Student: The target is a Fido domain-containing protein from Bifidobacterium: MAERAADARELMSGRTVSEWGSMAPPLVFDDVNLEALAETIWEIHKDVVSNAGLDLTQIMSEQERETRIGTILSVLNPVFAPVFGISPVERYVDIFDQVSDFADHLAHRHVFADGNKRTTMVMSMGFLSLRSVMIDIADDPSPDQNGIYRWIQDIVTGNRSKDELADYLRQHAKHMP

The starting binder is: DEPELLFKKLKAMIKFFSSKKTDSDIFFAYKKFMREFYGKGFEKMSKEEFEEKIEEFEKKLKE

Here is the predicted structure of the unmutated complex.
């Protein structure tokens, strides 16, 4: 009784502040899609490393591949699937809250020796695009001028929080239905 | 709308963004993609339609 009242009050105060909650709600994926997504992220990471001229893996066994995909999946589950019966729709106020938490998890896990920030940025842009969100930042091709990349870097170094990234994304977001 | 269709679109988009060789090309691809596809029925677009439009877009970039 008291626990339910406290949860409802906290939820209402947090969710009624963000107009993005209805326009760009959190994403939810089932187990099959999350497995496929983890494989896709691994493949994209390989492309990112190759394009940077850093092919660090001479030979990778199937076991090593499976281990890395499993680690990526461990990042995805708490973000995109229910945890202890609480869905992402209940855990996050909008897509920006969710994507920032994703970036924090992936960046801090050090799943990849190199290219982790770029992979995180590409996936974050993909998730935002699924909710018809454009981040209207300057057309500057340099990564160090791209706000999303800079904030991911600052999270990795501990200089900024995921909540600050969420606010940055909201400040520059356009909903393009 | 359906989770399966949503994932197929995600996969196609992130493959397109990550196919570029530099961070600069990735950022330009993202910005041009968002400007060209939004407001044009993106959420209702099939995976096959999306992939066709991506191919057309890539050809225009090379010209």
């Amino acid at each position: 009784m008291a626990e339910r009242a406290a949860d409802a009050r906290e939820l209402m105060s947090g969710r009624t502040v963000s107009e993005w909650g209805s326009m760009a709600p959190p994403l939810v994926f089932d187990d099959v899609n999350l497995e496929a997504l983890a494989e896709t992220i691994w493949e994209i990471h390989k492309d990112v490393v190759s394009n940077a001229g850093l092919d660090l893996t001479q030979i990778m066994s199937e076991q090593e591949r499976e281990t890395r995909i499993g680690t990526i999946l461990s990042v995805l589950n708490p973000v995109f699937a229910p945890v202890f019966g609480i869905s992402p729709v209940e855990r996050y106020v909008d897509i920006f809250d969710q994507v920032s938490d994703f970036a924090d998890h992936l960046a801090h896990r050090h799943v990849f020796a190199d290219g982790n920030k770029r992979t995180t940025m590409v996936m974050s842009m993909g998730f935002l695009s699924l909710r018809s969100v454009m981040i209207d930042i300057a057309d500057d091709p340099s990564p160090d001028q791209n706000g999303i990349y800079r904030w991911i870097q600052d999270i990795v170094t501990g200089n900024r929080s995921k909540d600050e990234l969420a606010d940055y994304l909201r400040q520059h977001a356009k909903h393009m239905p | 709308d359906e989770p399966e269709l949503l994932f197929k679109k995600l996969k196609a988009m992130i493959k397109f963004f990550s196919s570029k060789k530099t961070d600069s090309d990735i950022f330009f691809a993202y910005k041009k993609f968002m400007r060209e596809f939004y407001g044009k029925g993106f959420e209702k677009m099939s995976k096959e339609e999306f992939e066709e439009k991506i191919e057309e877009f890539e050809k225009k970039l090379k010209e």

Tutor: All structures and outcomes here are computed predictions, not measurements.

Student: The first trial changes the binder's Y38→F. Is that predicted to be beneficial, detrimental or neutral?

Tutor: Neutral, so the starting design remains the template, the best design so far. This loop residue loses its hydrogen bond to the backbone of target S129, but the ring still rests against S132 and M176. The hydroxyl seems dispensable.

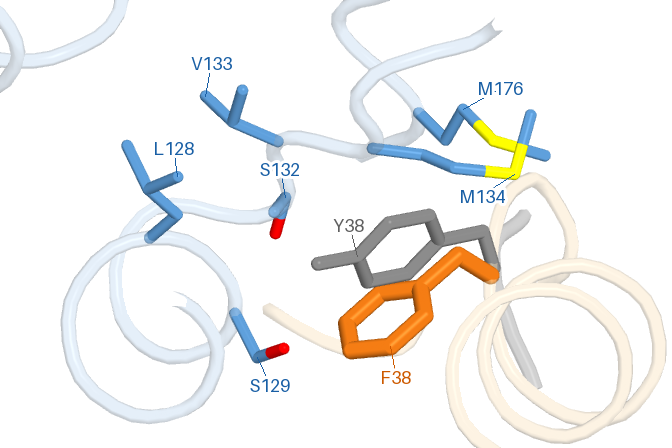
Y38→F near target S129, S132 and M176, with the old side chain gray, the new one orange and target residues blue. Here and below, any dashes link polar atoms that lie close in one sampled model; a bond that most other predictions lack is treated as absent in the text.

Student: Tell me whether I14→V affects binding.

Tutor: It seems to: predicted binding improves, and this becomes the template. Valine, in the first helix, keeps contact with target I44, V122 and M123 but gives up T40. Binder K15 now reaches target I44 and forms a salt bridge with D47. The smaller side chain may let the helix settle better.

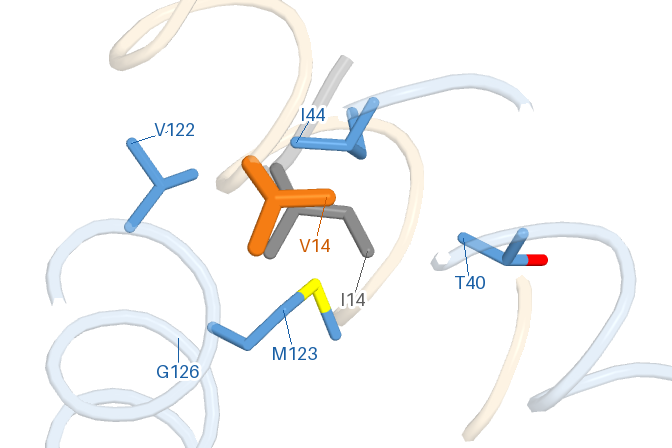
I14→V among target T40, I44, V122 and M123.

Student: Would F27→Y with Y30→L be expected to raise or lower binding?

Tutor: Lower it, most likely by a lot. In the second helix, F27 lies against target M125 and I137, while Y30 touches M125, M134 and I135 and hydrogen-bonds to the backbone of V133 and I135. Leucine cannot make those side-chain bonds, but the variant has no reliably modelled pose, so contacts cannot tell us which change is responsible.

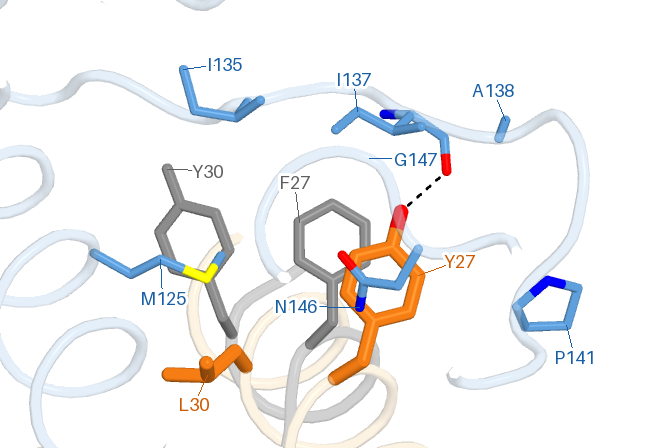
F27→Y and Y30→L with target M125, I135 and I137.

Student: Does the P3→Q variant lose affinity?

Tutor: No, predicted affinity is preserved, and the template stays. Proline, early in the first helix, only grazes target N33. Glutamine hydrogen-bonds to N33 and the V28 backbone and touches F29, yet these contacts bring no clear gain.

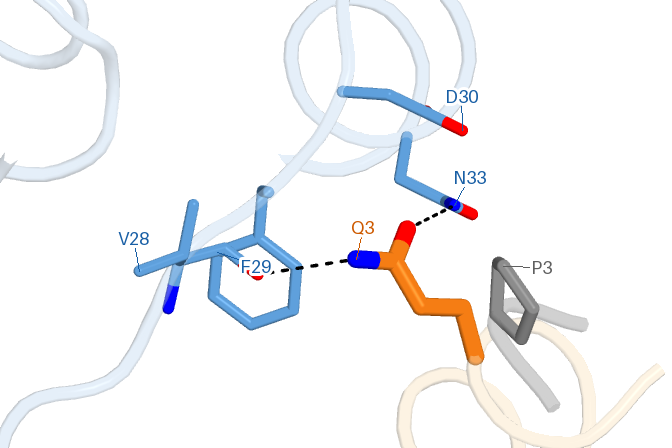
P3→Q beside target V28, F29 and N33.

Student: True or false: with L6→A and K15→D, the binder no longer binds as well as the template.

Tutor: True, it is predicted to bind less well. Both sit in the first helix. Alanine scarcely reaches target L130, which L6 leans on. Aspartate loses the salt bridge to target D47 and most of the contact with I44, and it may be repelled by that acidic neighborhood. Either change could contribute.

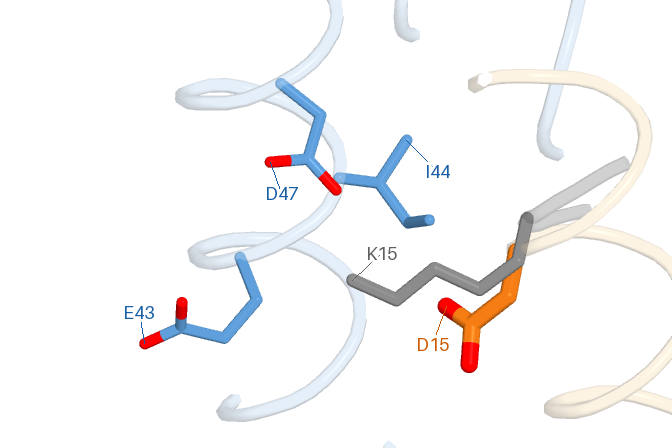
K15→D near target E43, I44 and D47.

Student: Give a verdict on M13→Y with D23→R: tighter, looser or the same?

Tutor: Much looser, by prediction. In the first helix, tyrosine trades methionine's contact with target L130 for M125 and G126. In the second, arginine loses the salt bridge to target R118 and the contact with M121. A positive charge facing R118 is a plausible cause, though the bulky tyrosine may share the blame.

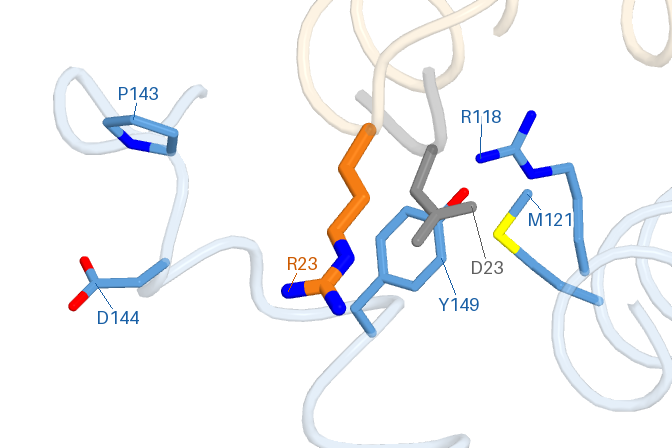
D23→R near target R118, M121 and Y149.

Student: How would you label F17→Y with G39→V?

Tutor: Beneficial in the prediction, and both enter the template. Tyrosine, in the first helix, keeps the ring against target M125 and adds a hydrogen bond to S129. Loop residue 39 hardly touches the target's P177 either way. The new bond is the more visible explanation, but the changes are not separated.

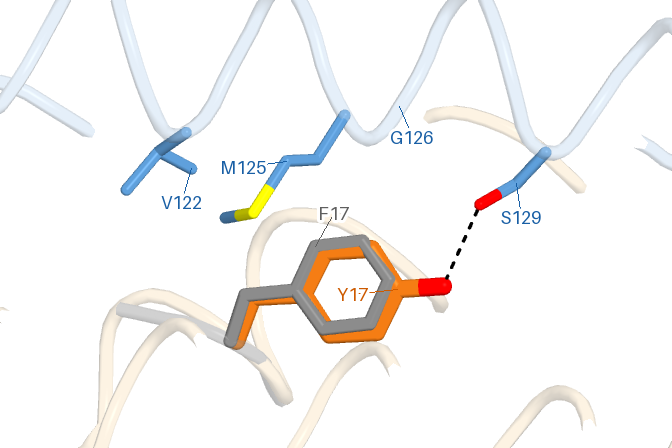
F17→Y beside target M125 and S129.

Student: Do V14→F and Y17→F together affect binding?

Tutor: They seem to: predicted binding weakens. F14 reaches further, adding target L37, G126 and F127, but binder K15 loses its salt bridge and binder S18 leaves target I44. F17 also gives up the bond to target S129. The large ring at 14 may prop the helix away, although the missing hydroxyl could matter too.

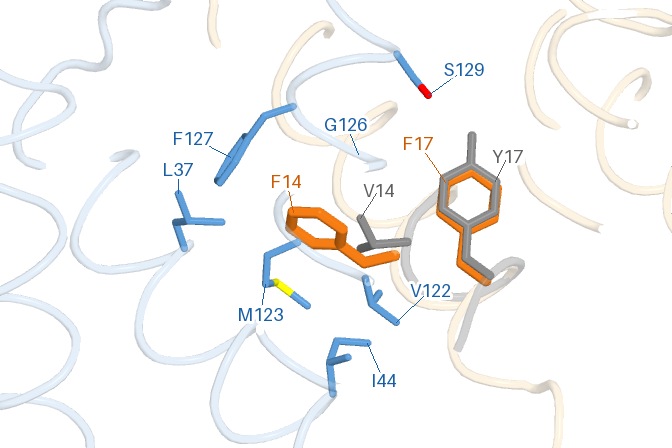
V14→F and Y17→F among target L37, I44, V122, F127 and S129.

Student: Would K20→Q with R35→S raise or lower binding?

Tutor: Neither; predicted binding is about unchanged, so the template stays. Loop residue 20 only brushes target N51 in both forms. In the second helix, serine loses arginine's salt bridge to target D136 and most of its contact with M134. Binder K31 pairs with D136 instead, which may compensate.

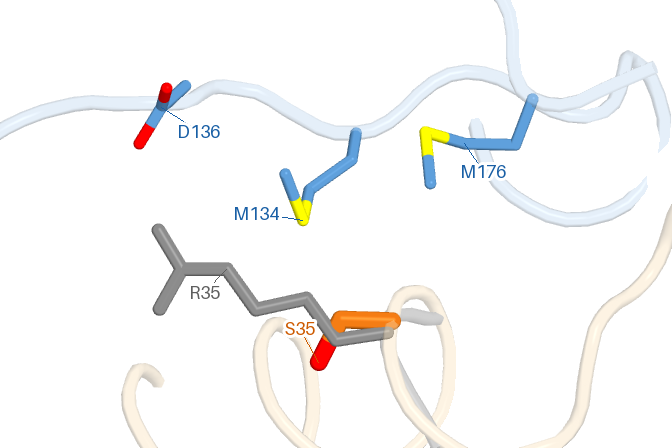
R35→S near target M134, D136 and M176.

Student: Does the variant with L10→S and F42→L lose affinity?

Tutor: Yes, a great deal of predicted affinity is lost. L10, in the first helix, fills a hydrophobic patch at target G126, F127 and L130, whereas serine reaches only L130. Loop residue 42 goes from slight contact to touching target S129 and bonding through its backbone to S132. Leaving the patch underfilled is the likelier cause.

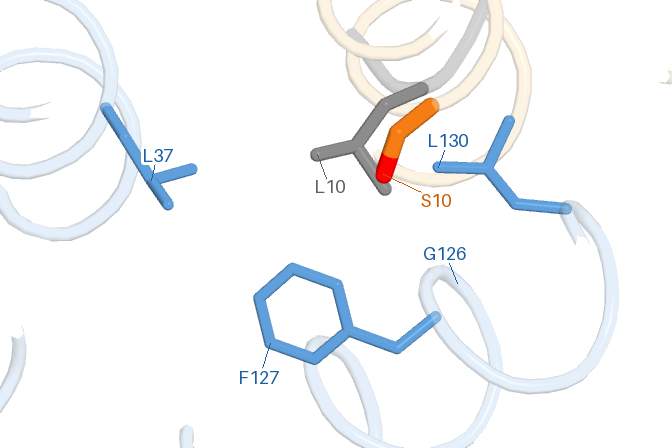
L10→S facing target L37, G126, F127 and L130.

Student: True or false: with P3→Q and F7→L, binding falls below the template's.

Tutor: False; it is predicted to bind better, and both are carried forward. In the first helix, leucine keeps target L37 and exchanges A36 and T40 for F29 and N33. Glutamine again reaches F29 and hydrogen-bonds to N33 and the V28 backbone, now adding the D30 backbone. Since P3→Q alone was neutral on an earlier template, I infer that leucine helps, perhaps in partnership with it.

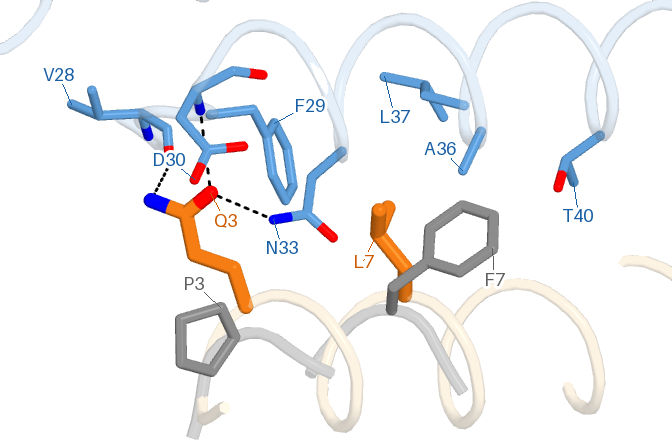
F7→L and P3→Q near target V28, F29, D30, N33 and L37.

Student: What is the verdict on F27→I?

Tutor: The same predicted binding, so F27 stays. Isoleucine keeps target I148 and swaps M125 and I137 for M121. This site apparently accepts a hydrophobic side chain without a ring.

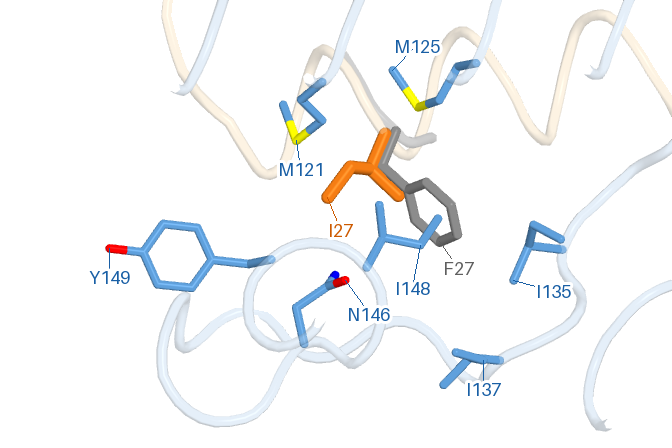
F27→I among target M121, M125, I137 and I148.

Student: Choose a label for I26→L with K31→M.

Tutor: Strongly detrimental, by prediction. Both lie in the second helix. Leucine keeps target R118, M121 and V122 and adds M125. Methionine touches target M134, D136 and I137 but loses lysine's hydrogen bond to the I137 backbone. Binder S18 and D23 also lose contacts. Removing a positive charge near acidic D136 and D139 may hurt, but the contacts do not fully explain so large a drop.

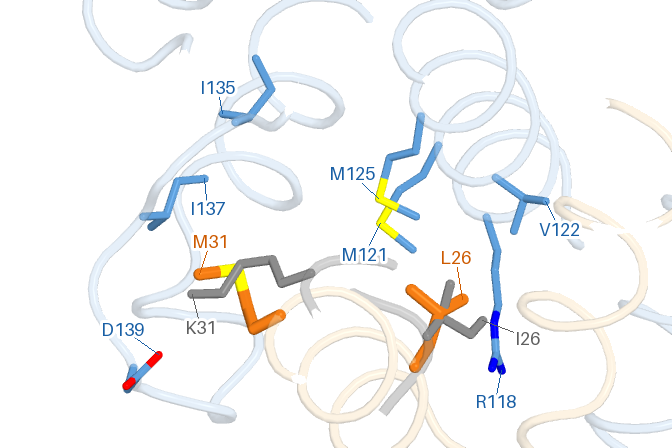
I26→L and K31→M near target R118, V122, M125, I137 and D139.

Student: Tell me whether F28→K with Y30→N affects binding.

Tutor: It doesn't appear to in the prediction, and neither is kept. F28 has no stable target contact, while lysine forms a salt bridge with target D139. Asparagine stays against target M125 and bonds to S129 instead of the V133 and I135 backbone. A gain may offset a loss, but tyrosine is evidently replaceable in this pairing.

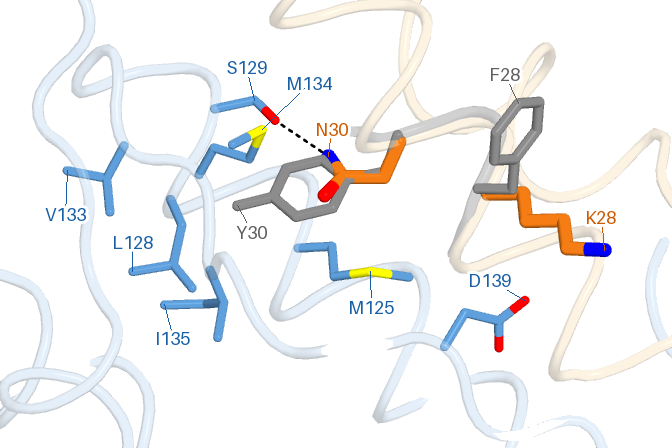
F28→K and Y30→N near target M125, S129, I135 and D139.

Student: Would you expect L6→E with S18→A to raise or lower binding?

Tutor: Neither; it would likely stay level, leaving the template in place. Glutamate trades contact with target L130 for a salt bridge with R131. Alanine, in the first helix, loses the hydrogen bond to target D47 but keeps I44, V122 and the backbone bond to N51. That tolerance at 6 hints that K15→D drove the earlier loss, though alanine at 6 offered no compensating bridge.

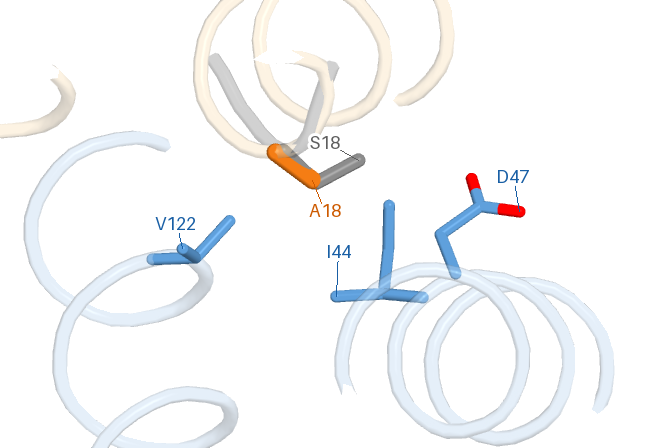
S18→A beside target I44, D47 and V122.

Student: Does F42→M cost any affinity?

Tutor: No, predicted affinity holds, and F42 is retained. Methionine leaves target L130 and only skims S129. That this contact is expendable supports L10→S as the main problem in its paired trial.

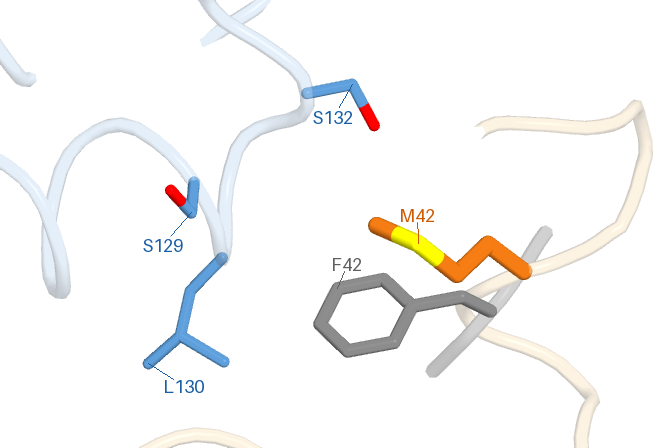
F42→M near target S129, L130 and S132.

Student: Which design is best overall?

Tutor: The template carrying P3→Q, F7→L, I14→V, F17→Y and G39→V. It has a confidently modelled interface and is predicted to bind far better than the start: DEQELLLKKLKAMVKFYSSKKTDSDIFFAYKKFMREFYVKGFEKMSKEEFEEKIEEFEKKLKE

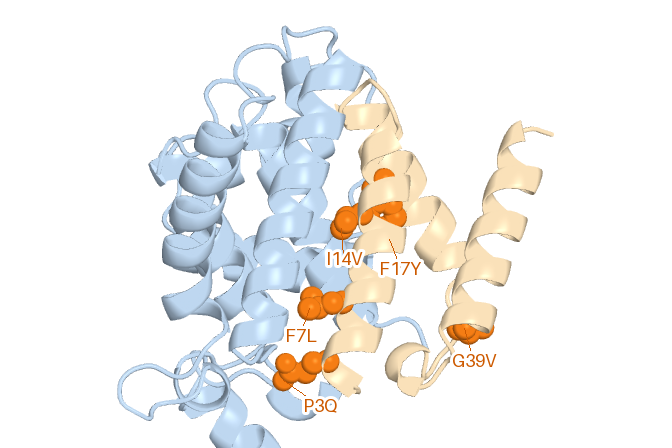
The final complex, with the target pale blue, the binder pale orange and side chains that differ from the start as orange spheres.

Student: What does this target want from a binder?

Tutor: The predictions favor well-fitted hydrophobic side chains along the first helix: leucine at 7 against target F29 and L37, leucine at 10 against F127 and L130, and compact valine at 14 against I44, V122 and M123. The best design pairs these with glutamine at 3 and tyrosine at 17 for hydrogen bonds. On the second helix, I26 and a hydrophobic residue at 27 cover the surface around target M121.

They also favor complementary charges, with binder K15 facing target D47, binder D23 facing target R118, and binder K31 near the acidic 136–139 stretch. Binder positions 6, 18, 20, 28, 30, 35, 38 and 42 each tolerate at least one replacement.

Avoid a small polar residue at 10, large rings at 13 or 14, reversed charges at 15 or 23, and the pairs F27→Y with Y30→L and I26→L with K31→M. These warnings all come from paired changes, so individual blame is inferred. Extra contacts alone do not ensure better predicted binding.